Substitutions in a minibinder against a peptidase C39-like protein

We begin with a helical minibinder of 64 residues, set against a bacterial peptidase C39-like domain-containing protein. Every structure and effect described here is computed, not measured.

Target: MSDYIVKNVPYIAQTTYETCWLAAYKMLLAWKGKPQALAEKLPNHQAMRVDGILDGQFLACRQALGLCSSSYTGFRDADAIEGKLQSYGPIWVSGTYAKGHKHIVVLYGVRGSGNSAEVLINDPATGMSISNPKPDWWPIGWFANRLNPVAYACQHWFDV

Starting design: MSRGLEDLSDEEIYVLVQFYLDYLMKNPRFARLYRRLRGKPRAEFVRYMREALQDPEITKLLRY

Here is the predicted structure of the unmutated complex.
Amino acid sequence: MSDYIVKNVPYIAQTTYETCWLAAYKMLLAWKGKPQALAEKLPNHQAMRVDGILDGQFLACRQALGLCSSSYTGFRDADAIEGKLQSYGPIWVSGTYAKGHKHIVVLYGVRGSGNSAEVLINDPATGMSISNPKPDWWPIGWFANRLNPVAYACQHWFDV
Amino acid sequence: MSRGLEDLSDEEIYVLVQFYLDYLMKNPRFARLYRRLRGKPRAEFVRYMREALQDPEITKLLRY
Repeated sequence: MSDYIVKNVPYIAQTTYETCWLAAYKMLLAWKGKPQALAEKLPNHQAMRVDGILDGQFLACRQALGLCSSSYTGFRDADAIEGKLQSYGPIWVSGTYAKGHKHIVVLYGVRGSGNSAEVLINDPATGMSISNPKPDWWPIGWFANRLNPVAYACQHWFDV
Repeated sequence: MSRGLEDLSDEEIYVLVQFYLDYLMKNPRFARLYRRLRGKPRAEFVRYMREALQDPEITKLLRY
């Protein structure tokens, strides 16, 4: 039975409905020991802060922060996810994770095996209403079914 | 004016529309267009989808 959690991934709440992408990038920056303010200098930052990010902007943001990206495949298998987390650290992911709209979260843990496996998520939206969010374990099938298949939808610090 | 979708390939636009279809169908103009384009060749489908996604009222349904 696999159980892996990336150490020291901070929780950072989004401050508005439109800024899940920003909070999730700040979690990756903080984990790496880089200034969170780098995410506030992204191309089109002001427009994205007001309107939200769109999928075609993922590449420019990845490039500006020096992040890598990987394929959306392999997120249905707990052992594969463990290998990804060991190689990449926390993973900025986009998908249909919010009721009625697209959302971005940080994947940073996995536990269990087979269809009963779960993934550990920092959801920036939770902190808008809850001061100290508890660890949020999601069923692996629910997470994988909603993961965005568009390019650059899974971003992280390390290649390979 | 949304520039966030222009950089996506035809395949990516096709995938995006299918993946987020439930959100997009909430817009009546999009829903009508989508139903008229069902069964069309992918290239024709994507061309009309790119045109529809220039409408800010439709594009906002794809925003994070």

The binder's first helix lays V15, L16, F19, Y20 and Y23 across the target surface around T96, K102 and N148 to V150. Its opening loop lies along target L54 to G56, and its last residue, Y64, nestles among target I53, D55, F58, S94 and K102 to I104. Each design is made from, and compared with, the best binder so far, called the parent.

1. Is L5Y/Y64W predicted to weaken binding? Result: Yes, it is. In the parent, L5 touches target L54, while Y64 hydrogen-bonds to target D55, S94 and N148. Tryptophan is bulkier and lacks the hydroxyl, so it may fit poorly, but the variant's placement is uncertain and either substitution could be responsible.

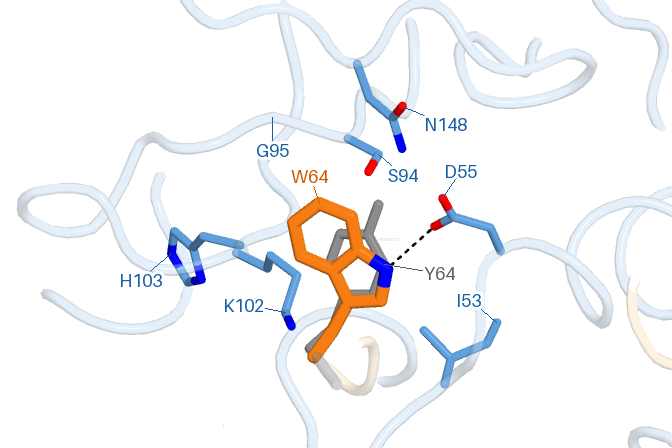
Y64W near target D55, S94 and N148, with the old side chain gray, the new one orange and target residues blue. Here and below, any dashes link polar atoms that lie close in one sampled model; some don't hold up in repeat predictions, and the text doesn't count them.

2. Does Y23R reduce the binder's predicted affinity? Result: Yes, it reduces it. Y23 rests against target T96 and G100 to K102 and hydrogen-bonds to the backbone of target H101. This parent may depend on those contacts, although the arginine cannot be located reliably.

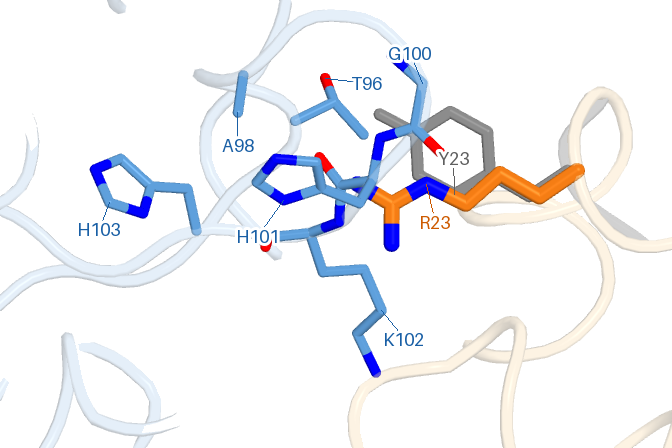
Y23R laid onto the parent's pose, near target T96, G100, H101 and K102.

3. What is the expected outcome of L5Y alone? Result: Probably unchanged binding, so the parent stays. Whether tyrosine keeps leucine's contact with target L54 is unclear. Its neutrality does suggest that Y64W causes the loss in design 1.

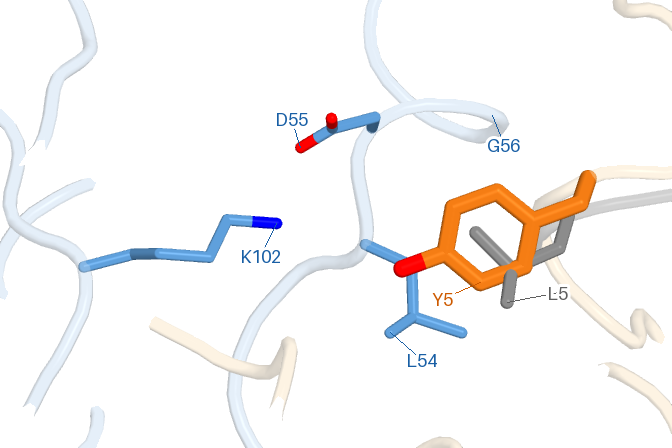
L5Y beside target L54, D55 and G56.

4. Does S2M/G4S raise, lower or preserve modelled binding? Result: It lowers it. S2 has no lasting partner, whereas G4 shares a backbone hydrogen bond with target G56. Glycine may permit a loop shape that serine resists, but with two changes and no dependable structure, that remains a guess.

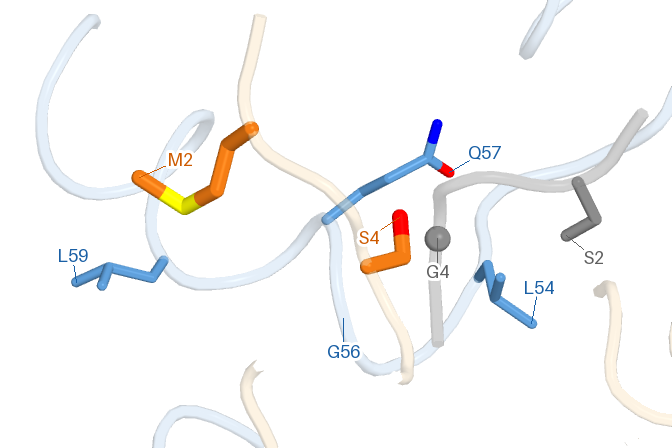
S2M/G4S with target L54, G56, Q57 and L59.

5. Should we expect L8F/L62R to weaken binding? Result: Yes, we should. L8 lies against target D55 and G56, and L62, in the fourth helix, against target K102. Phenylalanine might crowd the first site, or arginine might repel the lysine; the variant's geometry is too uncertain to decide.

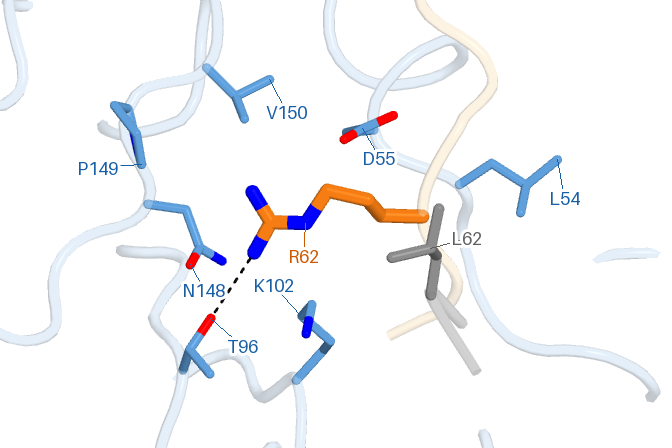
L62R with target L54, D55 and K102.

6. Does L5Y/Y20D reduce computed affinity? Result: No, it raises it, and this design becomes the parent. Position 5 shifts from target L54 to G56. Position 20 gives up target T96 and N148 and forms a salt bridge with target K102, despite the like charge of target D55 nearby. Binder G4 and E12 also lose hydrogen bonds. Since L5Y alone is neutral, Y20D probably drives the gain, perhaps because a smaller polar group suits this charged spot.

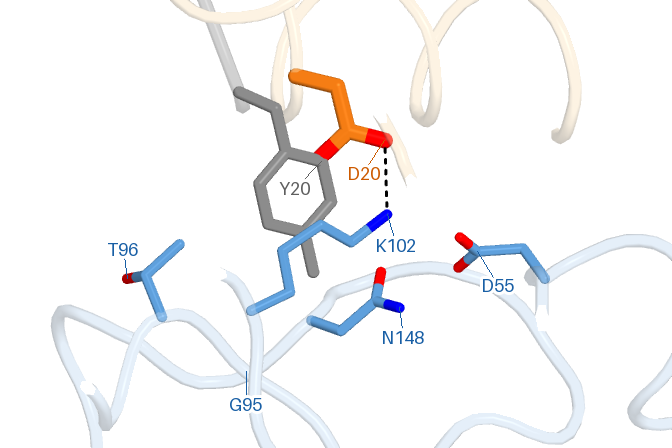
Y20D among target D55, T96, K102 and N148.

7. What outcome do we expect from L16P/F19V? Result: Probably greatly diminished binding. L16 touches target D55 and V150, and F19 covers target T96 and R146 to P149. No trustworthy arrangement emerges for the variant. Proline tends to break helices and valine cannot span a ring's surface, so both may contribute.

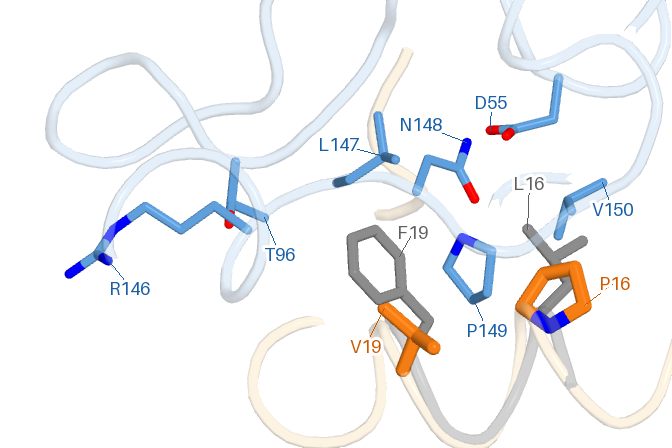
L16P/F19V laid onto the parent's pose, near target D55, T96, P149 and V150.

8. Is E12R/R63K predicted to raise, lower or preserve binding? Result: To lower it sharply. E12 touches target A151, while R63 leans on target D51 and hydrogen-bonds to its backbone. One substitution reverses a charge, and the other keeps the charge but removes arginine's broad hydrogen-bonding group. With the new contacts unknown, either could matter.

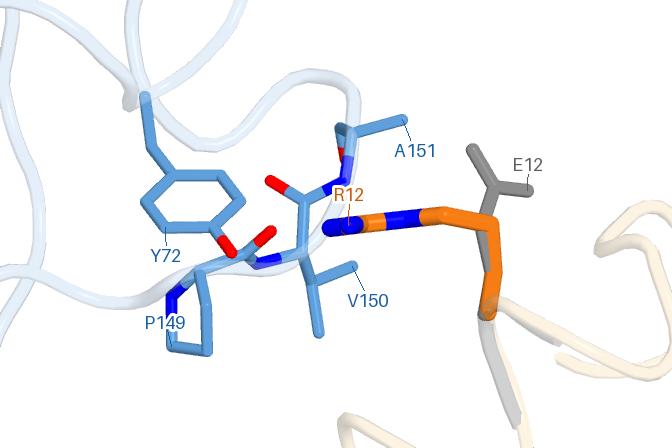
E12R overlaid on the parent's pose, near target P149, V150 and A151.

9. Does D7Y/D20Q weaken modelled binding? Result: No, binding looks unaffected, and the parent stays. Position 7 only grazes target L59 either way. Q20 trades the salt bridge for hydrogen bonds to target D55 and K102, while binder R3 and R63 gain bonds to the target backbone and F19 loses target R146. A polar partner for the lysine may thus be enough, even without a charge.

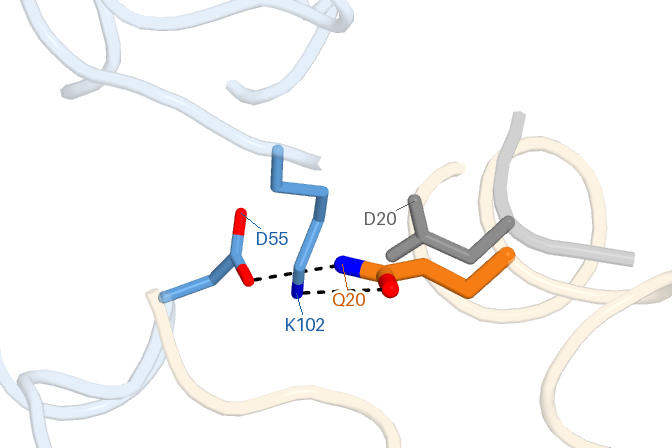
D20Q beside target D55 and K102.

10. Does Y64I reduce predicted affinity? Result: Yes, by a wide margin. The parent's tyrosine fills a pocket lined by target I53, F58, S94 and I104, and hydrogen-bonds to target D55 and N148. Isoleucine's position is unresolved, but a short, branched, nonpolar side chain presumably supplies neither the reach nor the polar bonds.

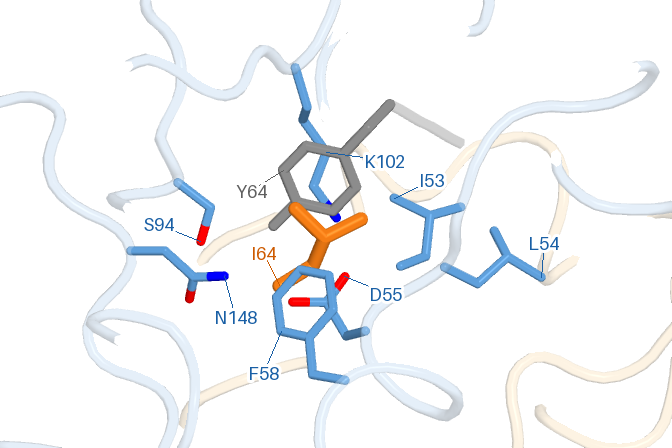
Y64I laid onto the parent's pose, among target I53, D55, F58, S94 and N148.

11. What is the expected outcome of L62D/R63W? Result: Probably much weaker binding. The L62 backbone hydrogen-bonds to target K102, and R63 engages target D51. The pair adds a negative charge and removes a positive one near that aspartate, which may unsettle the tail carrying Y64. There is no reliable structure to confirm this.

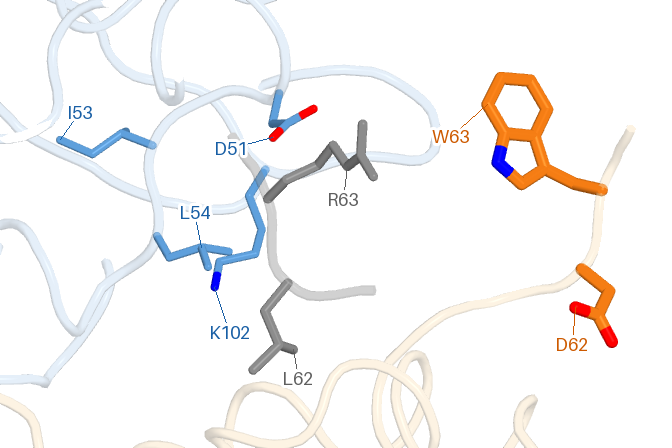
L62D/R63W overlaid on the parent's pose, near target D51, L54 and K102.

12. Does Y5L/L8F raise, lower or preserve computed binding? Result: It lowers it. Position 5 still touches target G56, and F8 keeps leucine's contact with target V150 while also reaching that glycine. Binder R63 and Y64 even gain hydrogen bonds, so the contacts do not explain the loss. L8F also features in design 5, but neither design isolates it.

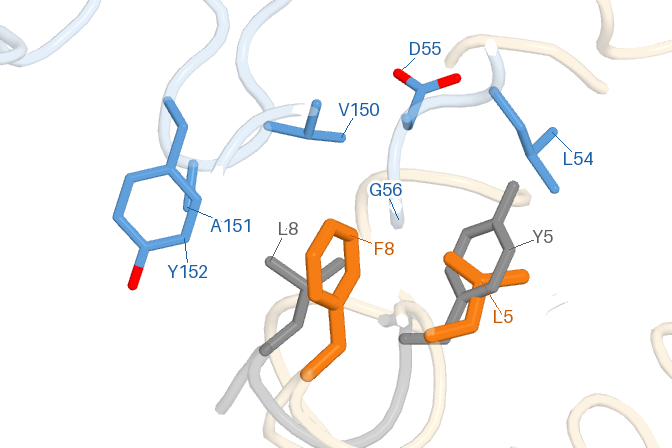
Y5L/L8F with target L54, G56, V150 and Y152.

13. Is D20R/Y64R predicted to weaken binding? Result: Yes, severely. D20 pairs with target K102, so arginine there would face a like charge. At position 64, a flexible cation replaces the ring in a partly hydrophobic pocket. The variant cannot be placed with confidence, though design 10 suggests that losing the tyrosine could suffice.

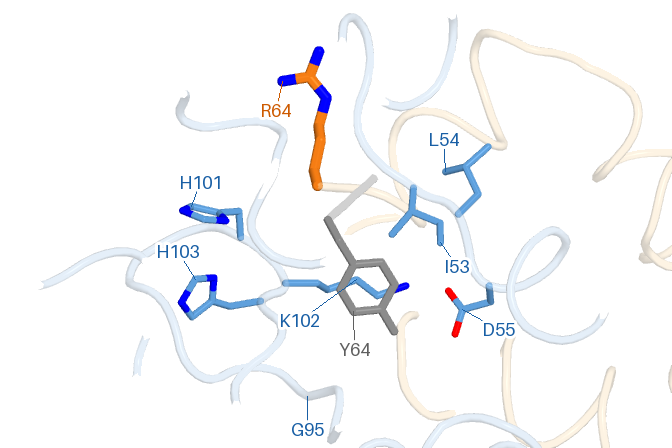
Y64R laid onto the parent's pose, near target I53, D55, K102 and H103.

14. Does F19W/Y23R reduce modelled affinity? Result: No, it raises it, and both substitutions carry forward. W19 keeps target T96, N148 and P149, exchanging target R146 and L147 for G95 and K102. Position 23 lets go of target T96 and H101, retaining only K102, and binder Y64 regains its hydrogen bond to target S94. Because Y23R alone is harmful in design 2, the broader ring at 19 is the likelier source of the gain, although the parents differ.

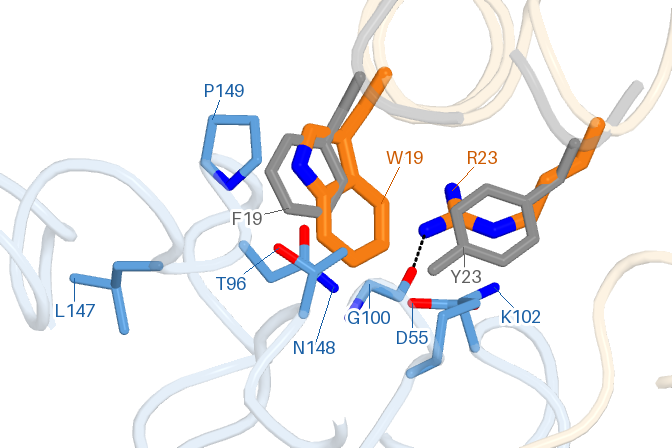
F19W/Y23R with target T96, K102, N148 and P149.

15. What should we expect from W19S? Result: Probably a large loss of binding. W19 spans the target from G95, T96 and K102 to N148 and P149. Where serine sits is uncertain, but it is too small to cover that surface, which suggests that the ring is an anchor.

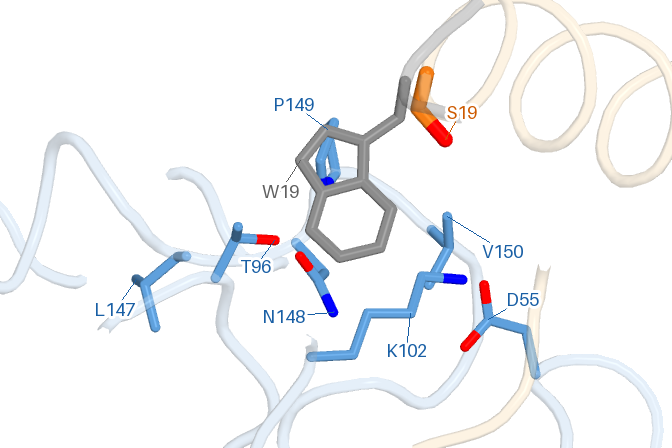
W19S near target T96, K102, N148 and P149.

16. Does R3N raise, lower or preserve predicted binding? Result: It raises it, giving a new parent. Arginine and asparagine both touch target L54 from the binder's opening loop, and no other contact changes. The gain belongs to this substitution, but the contacts offer no reason for it.

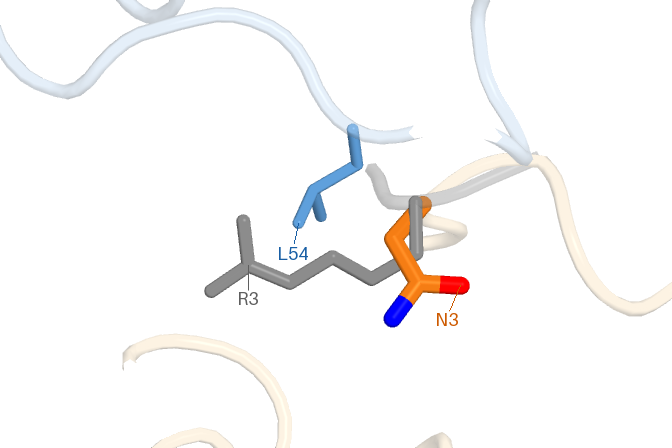
R3N beside target L54.

17. Does V15N weaken computed binding? Result: No, it looks unaffected, and the parent is kept. V15 sits against target P149, whereas asparagine merely brushes target V150. The valine's hydrophobic contact apparently contributes little.

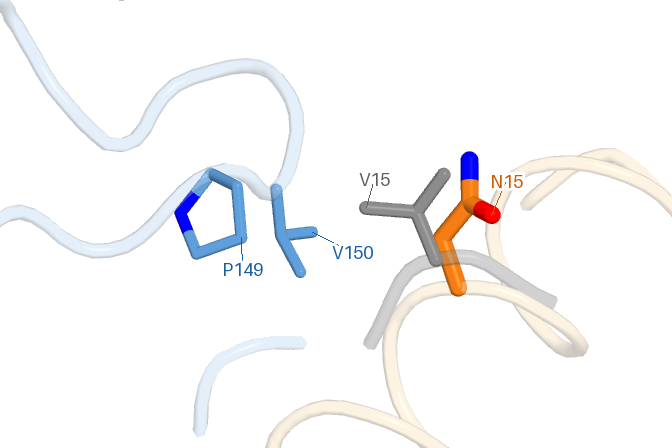
V15N beside target P149 and V150.

18. Does Y5Q/L62M reduce predicted affinity? Result: Yes, greatly. Y5 lies across target L54 and G56, but glutamine finds no stable partner, and binder L8 loses target Y152. M62 preserves the backbone hydrogen bond to target K102. This pattern points to a loosened opening loop, though the substitutions are not tested apart.

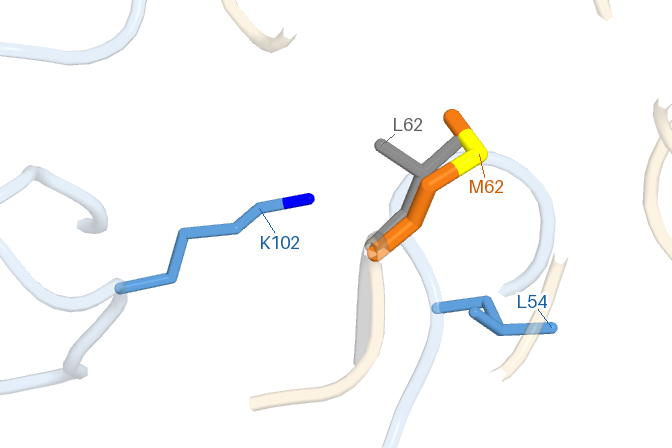
L62M near target L54 and K102.

The best overall is design 16, which carries R3N/L5Y/F19W/Y20D/Y23R. Its interface is modelled with confidence, and it is predicted to bind far better than the starting design.

Final design: MSNGYEDLSDEEIYVLVQWDLDRLMKNPRFARLYRRLRGKPRAEFVRYMREALQDPEITKLLRY

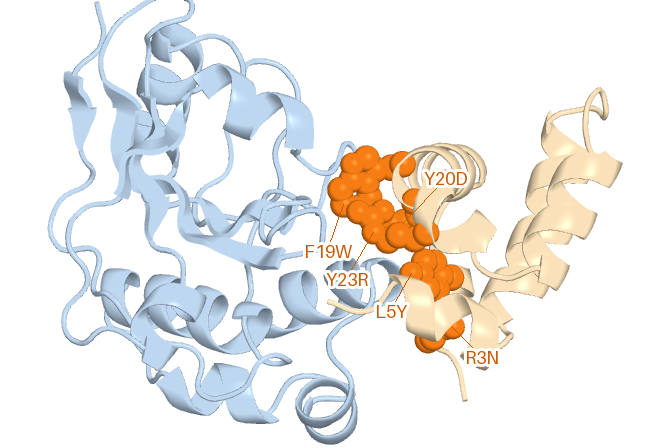
The whole final complex, with the target pale blue, the binder pale orange and side chains that differ from the start as orange spheres.

What, then, does this target want from a binder? The predictions favor two aromatic anchors. One is tyrosine at 64, which fills the pocket by target I53 and F58 while hydrogen-bonding to target D55, S94 and N148. The other is a large ring at 19, tryptophan in the best design, spread over target T96, N148 and P149. Beside it, they favor aspartate or glutamine at 20 as a polar partner for target K102. In the opening loop they prefer asparagine to arginine at 3, and accept tyrosine or leucine at 5 against target L54 or G56. Position 15 tolerates asparagine, and arginine at 23 is acceptable in the company of W19 and D20.

The predictions argue most clearly against shrinking either anchor to a small side chain. With less certainty, because these changes come in pairs, they also disfavor proline in the first helix, arginine at 12 or 20, phenylalanine at 8, glutamine at 5, a charge at 62, tryptophan or arginine at 64, and replacing G4 or R63.